# Refining a nanobody against ribosomal protein uL22

The target is bacterial uL22, a protein of the large ribosomal subunit, and the binder is a nanobody (VHH) of 112 residues.

Target sequence: MEAKAKFTYIRQSPRKLRLVVDLVRGKGVQEALDCLKFQRKVGAVDVSKLIRSAVANALQKGGARADRLFVKTIMVDQAAIMKRFMPRAKGSASSIQKKLSHMTVVLDERI

Starting nanobody: EVQLVESGGGLVQAGGSLRLSCVASGITSSLKYMAWYRQPPGNERDWVATILNEYLYYADSVKGRFTVSRDNAKNTLYLQMNSLEPEDTATYYCWDHRSRIWGQGTLVTVSS

This is the structural model for those sequences.
């Protein structure tokens, strides 16, 4: 039984989020959440919320053994780039780009 | 052997409150991985709420109205049900994920 969750347009760069998701890929859900609880990285909260959302989805389907759920797949994709402009002298402006992210998690049940 | 015994069910008017208890014996966990399910008359068993260690999860239909708690000293899991509606009428079951044991259930009837 698989359960999914996706968060879009997260205001963290894909590179920073990938460092966090690599820590939890393949782990049991409880182990992953415990690991994330003690992480100081900014994206740890987002990843924790994503995993908990997927757990709730698995529980809604019924019959899931929550203690046997694990992070089967977790991915970070680049979303749209957030563009910002800073005024400069003589009426010119420059563009500042900040990457946004999409995260997808798939949980499954170990046999 | 693990046994789960639910209690606290009964007849209550819509808008009322009840607190269900699930007493565990034959300890297999410190009530770390427990859940509440319910079976409405003539329907399949539905998930209500789950506690996984420190994390609480609720079905959308009961969020904000139901609260799960536990008292490890009494080996008891609780379900506080507020703002009850007729659709909450069901037999409520306690479930232990690790031992895979169901309780025998307690009937809750909510009248309009």
């Amino acid at each position: 039984m698989e359960a999914k969750a996706k968060f879009t347009y997260i205001r963290q760069s894909p590179r920073k989020l990938r460092l966090v998701v690599d820590l939890v890929r393949g782990k049991g859900v409880q182990e992953a959440l415990d690991c994330l609880k003690f992480q100081r990285k900014v994206g740890a909260v987002d990843v924790s919320k994503l995993i908990r959302s997927a757990v709730a989805n698995a529980l809604q389907k019924g019959g899931a053994r929550a203690d046997r759920l694990f992070v089967k797949t977790i991915m970070v994709d680049q979303a749209a780039i957030m563009k910002r402009f800073m005024p400069r002298a003589k009426g010119s402006a420059s563009s500042i780009q900040k990457k946004l992210s999409h995260m997808t998690v798939v949980l499954d049940e170990r046999i | 052997e693990v046994q789960l015994v639910e209690s606290g069910g009964g007849l209550v008017q819509a808008g009322g409150s009840l607190r269900l208890s699930c007493v565990a014996s034959g300890i297999t966990s410190s009530l770390k991985y427990m859940a509440w399910y319910r079976q409405p008359p003539g329907n399949e068993r539905d998930w209500v709420a789950t506690i996984l260690n420190e994390y609480l999860y609720y079905a959308d239909s009961v969020k904000g109205r139901f609260t799960v708690s536990r008292d490890n000293a009494k080996n008891t899991l609780y379900l506080q049900m507020n703002s009850l509606e007729p659709e909450d009428t069901a037999t409520y079951y306690c479930w232990d994920h690790r031992s895979r044991i169901w309780g025998q259930g307690t009937l809750v009837t909510v009248s309009s």

Residues are numbered sequentially along each chain, not by an antibody scheme. Every structure and outcome here is a prediction, and none rests on measured binding.

The site is mostly helical. One stretch of the target carries V29, Q30, L33, D34 and K37, and another carries R52, V55, A56, L59 and Q60. Nearby, the loop residue R65 leads into A66, D67 and R68.

In the starting design, the nanobody's CDR2 covers much of this surface. Its Y57 lies on target R52, V55, A56 and L59, its Y55 on target L33 and R52, and its T50 on target L59. Framework residue W47 meets target L59 and Q60, while CDR3 reaches target R65 and A66. Each trial makes a change to the best design so far, called the incumbent, and is judged against it.

## Trial 1: H97Q

H97Q is predicted to weaken affinity for the target. In CDR3, H97 hydrogen-bonds through its backbone to target R65, and it both rests against target A66 and bonds to that residue's backbone. The glutamine variant yields no reliable bound structure, so its contacts cannot be read. The histidine may help to seat CDR3 in this design, and it stays.

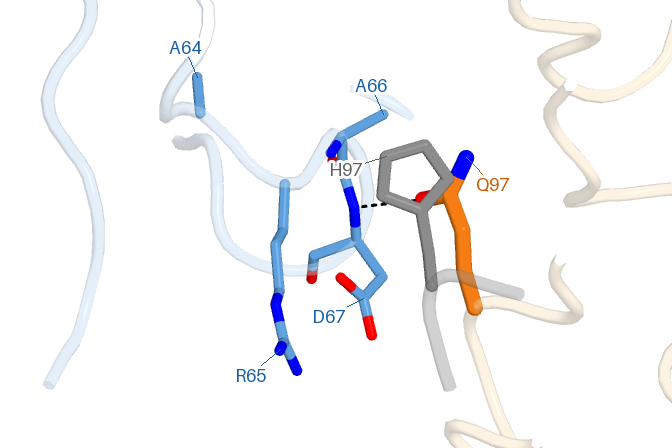
H97Q beside target R65, A66 and D67, with the old side chain in gray, the new one in orange and target residues in blue. Only one of the repeated predictions is pictured each time, with dashes for its possible hydrogen bonds; the description keeps to bonds found in a majority of the models.

## Trial 2: L52Y

Versus the incumbent, the L52Y variant is expected to be the weaker binder. The nanobody's L52, in CDR2, sits against target A66. With tyrosine there, the complex cannot be modelled with confidence. One plausible reading is that a longer, rigid ring with a polar tip does not fit where leucine does. The change is dropped.

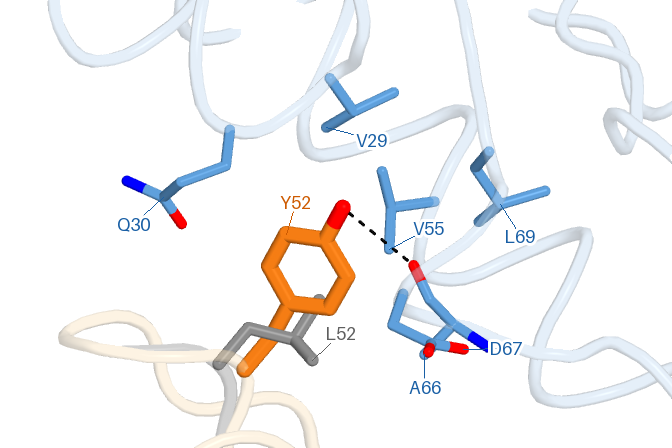
L52Y among target V29, Q30, V55, A66 and D67.

## Trial 3: R100L

With R100L in place, predicted binding is about the same as for the incumbent. R100 in CDR3 leans on target R65, bringing positive charges close together. Leucine keeps the contact without the charge, and binder Y55 gains a contact with target Q30. Removing the likely repulsion is apparently not enough to help, so the starting design remains the incumbent.

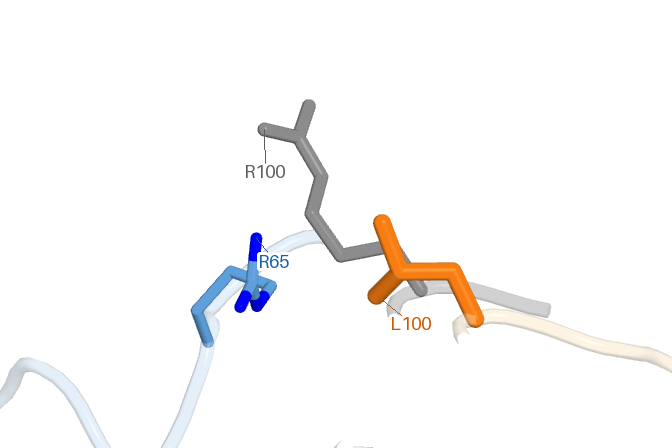
R100L next to target R65.

## Trial 4: Y57R

The computed consequence of Y57R is greatly weakened binding. The CDR2 tyrosine covers target V55, A56 and L59 and runs alongside target R52. No trustworthy placement emerges for the arginine variant. Arginine would bring a charge onto a nonpolar patch, next to another positive charge, which may explain the large loss. The change is discarded.

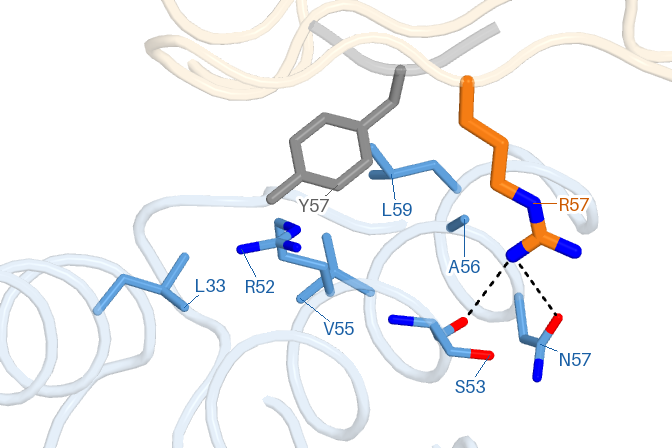
Y57R facing target R52, V55, A56 and L59.

## Trial 5: Y57L

Predicted affinity after Y57L is essentially unchanged. Leucine keeps the tyrosine's contacts with target R52 and V55 but no longer reaches target A56 or L59. Elsewhere, binder H97 gains packing against target R65. A wholly nonpolar side chain may suit this patch well enough to make up for covering less of it. A tie does not displace the incumbent.

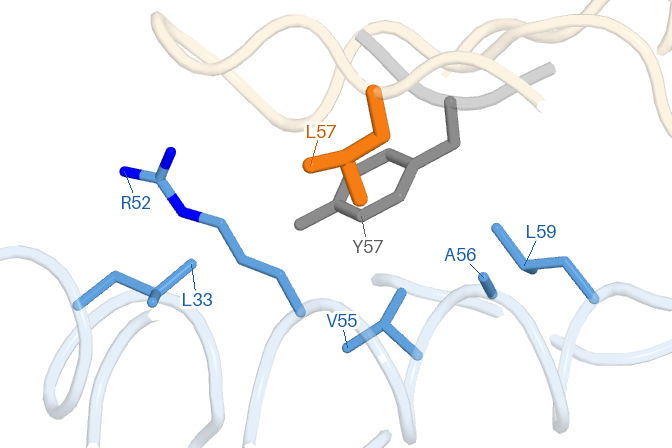
L57 and the original tyrosine in the Y57L change, with target R52, V55, A56 and L59.

## Trial 6: E54W

E54W lowers the modelled affinity for the target. In CDR2, E54 forms a salt bridge with target K37. Tryptophan cannot form that bridge, and how the variant would sit on the target is uncertain. The loss may come from giving up the charge pair, from adding bulk at a polar spot, or from both. Glutamate stays.

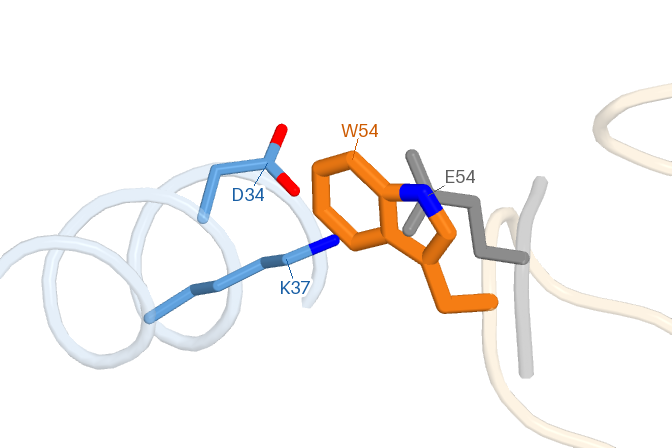
E54W near target D34 and K37.

## Trial 7: Y57F

Compared with the incumbent, the Y57F variant is predicted to be a far stronger binder. The change removes only a hydroxyl group. The ring still lies on target R52, V55 and L59, though no longer on target A56. New hydrogen bonds appear elsewhere: binder Y33 to target Q30, binder Y55 to the backbone of target D34, and the backbone of binder L56 to target R52.

Burying a hydroxyl without a good partner is costly, so its removal may let the ring and the neighbouring loops settle better. Y57F is carried forward in the new incumbent.

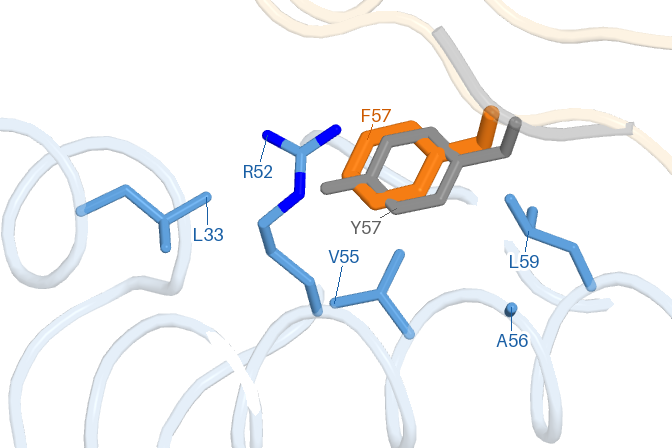
Y57F with target L33, R52, V55, A56 and L59.

## Trial 8: F57I

With F57I in place, computed binding is far weaker than for the incumbent. Isoleucine touches target R52, V55 and A56 but misses target L59. The backbone bond from binder L56 to target R52 disappears, as does the packing of binder N53 on target Q30 and of binder H97 on target R65. A short, branched side chain probably cannot fill the space of a flat ring, and the effect seems to spread across the interface. F57 is kept.

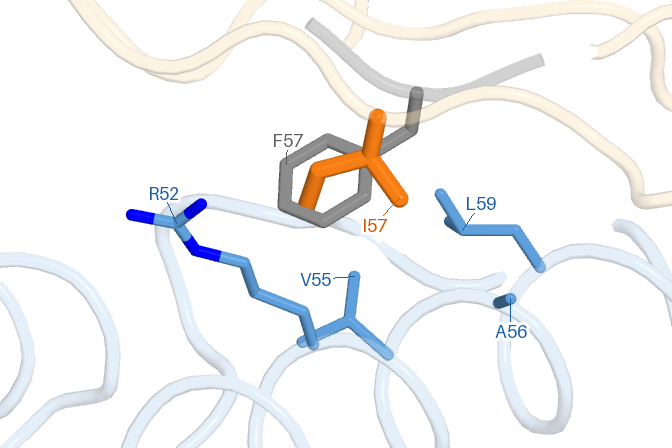
F57I against target R52, V55, A56 and L59.

## Trial 9: A59L

The expected result of A59L is preserved binding. The nanobody's A59, in CDR2, only grazes target Q60, whereas leucine packs against it.

Other contacts reshuffle. Binder Y33 moves its hydrogen bond from target Q30 to the backbone of target A66, while binder N53 bonds to target Q30 and binder Y55 packs there. Binder L56 loses its bond to target R52, and binder H97 its packing on target A66. Gains and losses appear to cancel, and alanine stays.

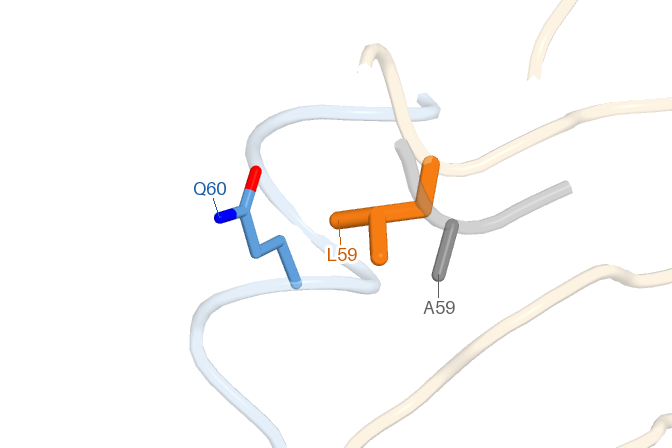
A59L beside target Q60.

## Trial 10: H97Q in the F57 design

After H97Q, predicted affinity for the target is improved. H97 packs against target R65 and A66 and hydrogen-bonds with both. Glutamine only brushes target R65, A66 and D67, and binder R100 stops packing on target R65. These sparser contacts do not explain the gain.

The same change is unfavorable in trial 1, where the parent differs only in having tyrosine at position 57. A change can therefore deserve another test once the interface around it has shifted. The incumbent now carries Y57F and H97Q.

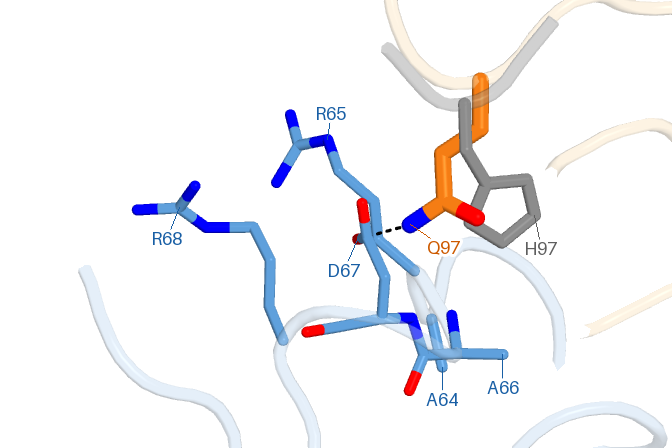
H97Q with target R65, A66, D67 and R68.

## Trial 11: N53L

N53L is computed to weaken affinity for the target. At this CDR2 position, asparagine and leucine both rest on target Q30, but the variant loses the backbone hydrogen bond from binder L56 to target R52. Asparagine often supports tight turns, so it may help hold the loop in shape for that bond. N53 is retained.

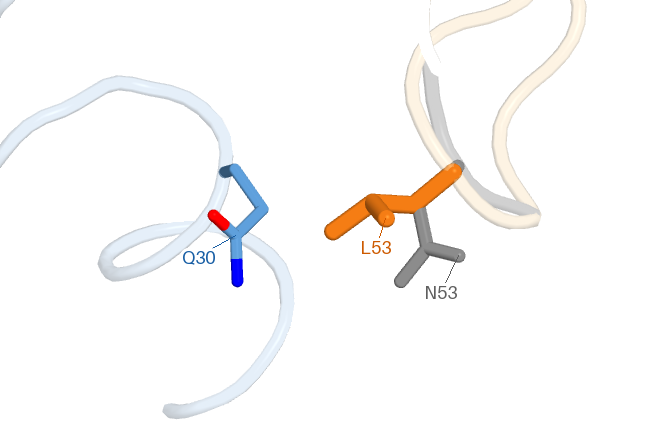
N53L next to target Q30.

## Trial 12: S30G

Set against the incumbent, the S30G variant is predicted to bind about equally well. Neither serine nor glycine at this CDR1 position makes a lasting contact with the target, which probably explains why removing the side chain matters so little. The change is not adopted.

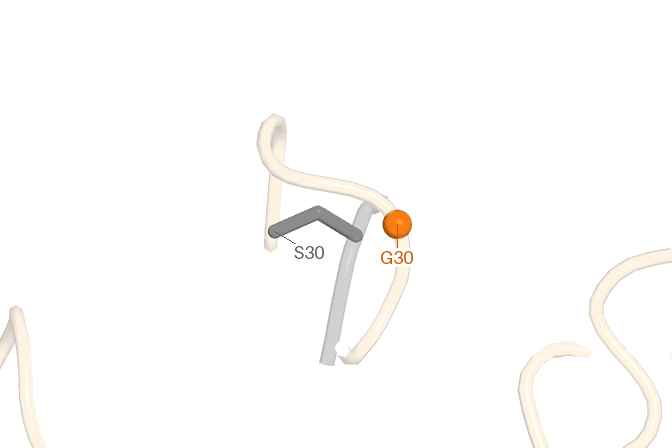
S30G, with no target residue near enough to be drawn.

## Trial 13: E54K

With E54K in place, modelled binding roughly matches the incumbent's. Binder E54 pairs with target K37 but also lies near the like-charged target D34. Lysine mirrors this arrangement, forming a salt bridge with target D34 while lying near target K37.

Either charge thus meets both attraction and repulsion. Together with the loss from tryptophan, this suggests that a flexible, charged side chain of either sign suits the spot. E54 stays.

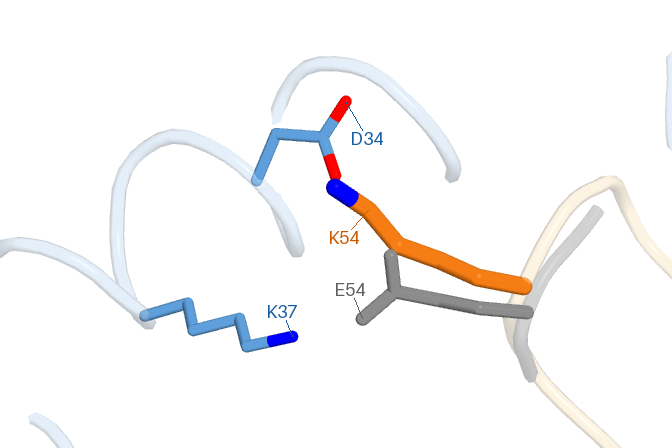
E54K with target D34 and K37.

## Trial 14: F57L

The predicted consequence of F57L is much weaker binding. The binder's phenylalanine spans target R52, V55 and L59, whereas the leucine variant has no dependable bound arrangement. This agrees with the earlier trials, in which leucine only equals tyrosine and phenylalanine far surpasses it. The patch seems to reward a side chain that is both aromatic and free of a polar tip. The incumbent keeps F57.

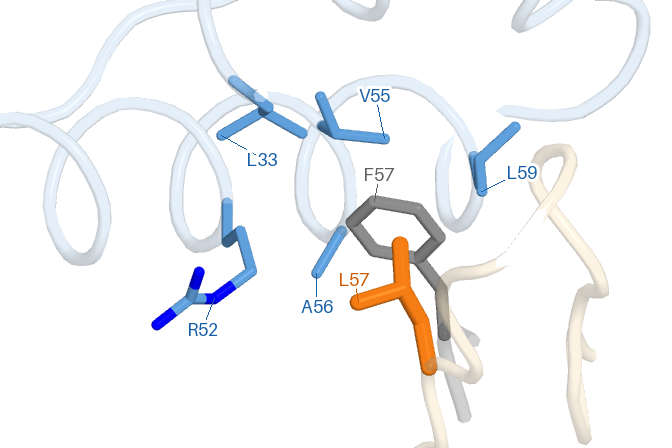
F57L among target L33, R52, V55, A56 and L59.

## Trial 15: R100E

Computed affinity for the target improves after R100E. In the incumbent, binder R100 sits near the positive charge of target R65. Glutamate packs against that arginine and forms salt bridges with both it and target R68. Binder W95 also comes to rest on target R65, and binder Q97 gains a hydrogen bond to the backbone of target D67.

Since neutral leucine makes no difference at this position, albeit in an earlier design, the gain probably comes from creating attraction more than from relieving repulsion. R100E joins Y57F and H97Q in the incumbent.

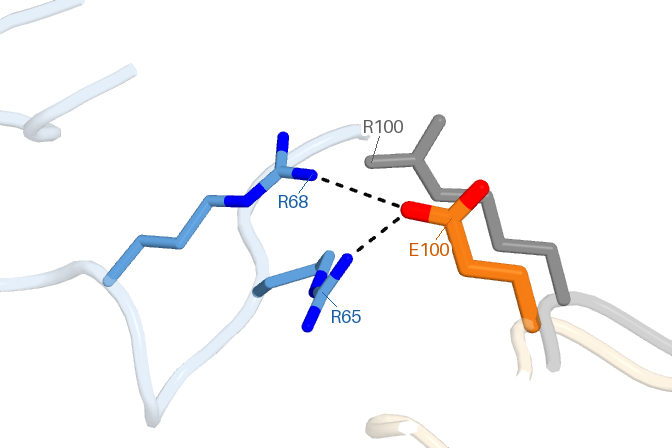
R100E beside target R65 and R68.

## Trial 16: K32D

K32D leaves the expected affinity about where it was. This CDR1 position has no persistent contact with the target as either lysine or aspartate. Binder W47 gains a contact with target A56, with no evident benefit. Reversing a charge seems to achieve little without a partner across the interface, and K32 is kept.

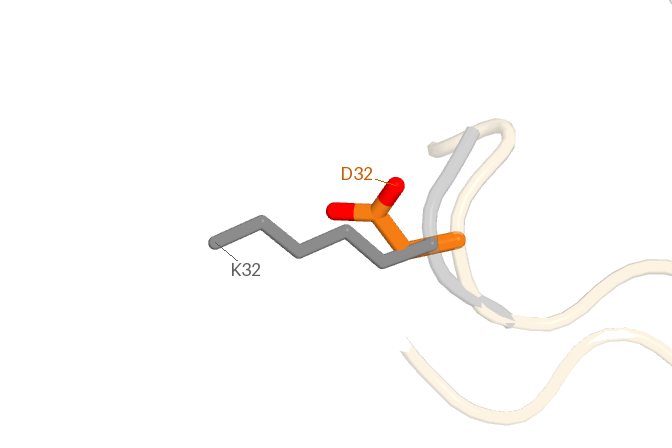
K32D, with no target residue close enough to appear.

## Trial 17: S99R

Versus the incumbent, the S99R variant is modelled as a similarly good binder. Although position 99 lies in CDR3, neither serine nor arginine engages the target steadily. Nearby, binder Q97 gains packing against target R65 and A66, but the outcome does not shift. The incumbent stands.

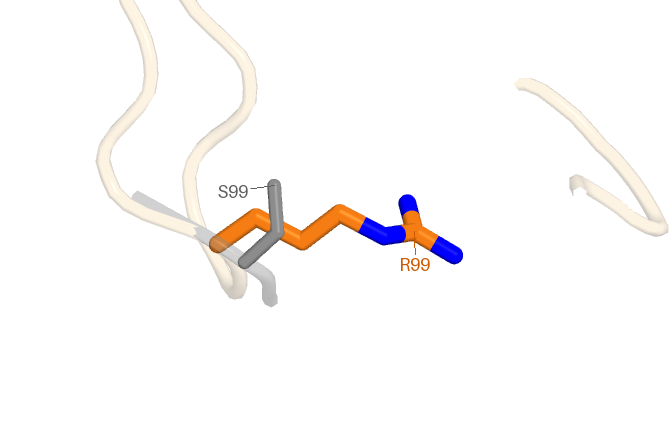
S99R, with no target residue in drawing range.

## The resulting design

The best design overall carries Y57F, H97Q and R100E. It is predicted to bind far better than the starting nanobody, and its interface is modelled with confidence.

Final nanobody: EVQLVESGGGLVQAGGSLRLSCVASGITSSLKYMAWYRQPPGNERDWVATILNEYLFYADSVKGRFTVSRDNAKNTLYLQMNSLEPEDTATYYCWDQRSEIWGQGTLVTVSS

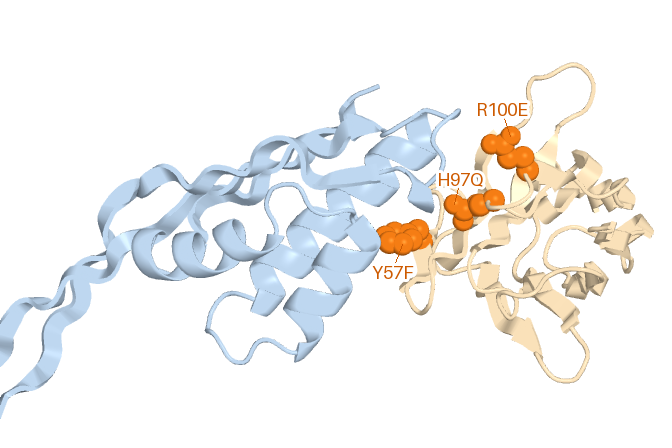
The whole final complex, with the target in pale blue, the binder in pale orange and the side chains that differ from the start as orange spheres.

## What this target wants from a binder

The predictions favor, above all, phenylalanine at binder position 57, lying on target R52, V55 and L59. Tyrosine, leucine, isoleucine and arginine all fall well short of it. Binder W47, T50 and Y55 pack on the same face, and binder Y33 hydrogen-bonds to target Q30, though no trial tests these positions directly. Elsewhere in CDR2, the predictions prefer leucine to tyrosine at 52, asparagine to leucine at 53, and a charged residue of either sign at 54, where tryptophan is best avoided.

In CDR3, they favor an acidic side chain at 100 to meet target R65 and R68. Glutamine at 97, which ends up bonded to the backbone of target A66 and D67, is favored alongside binder F57 but not Y57. Binder R98, also untested, adds a salt bridge with target D67. The changes tried at binder positions 30, 32, 59 and 99, which begin with little or no target contact, bring no predicted gain.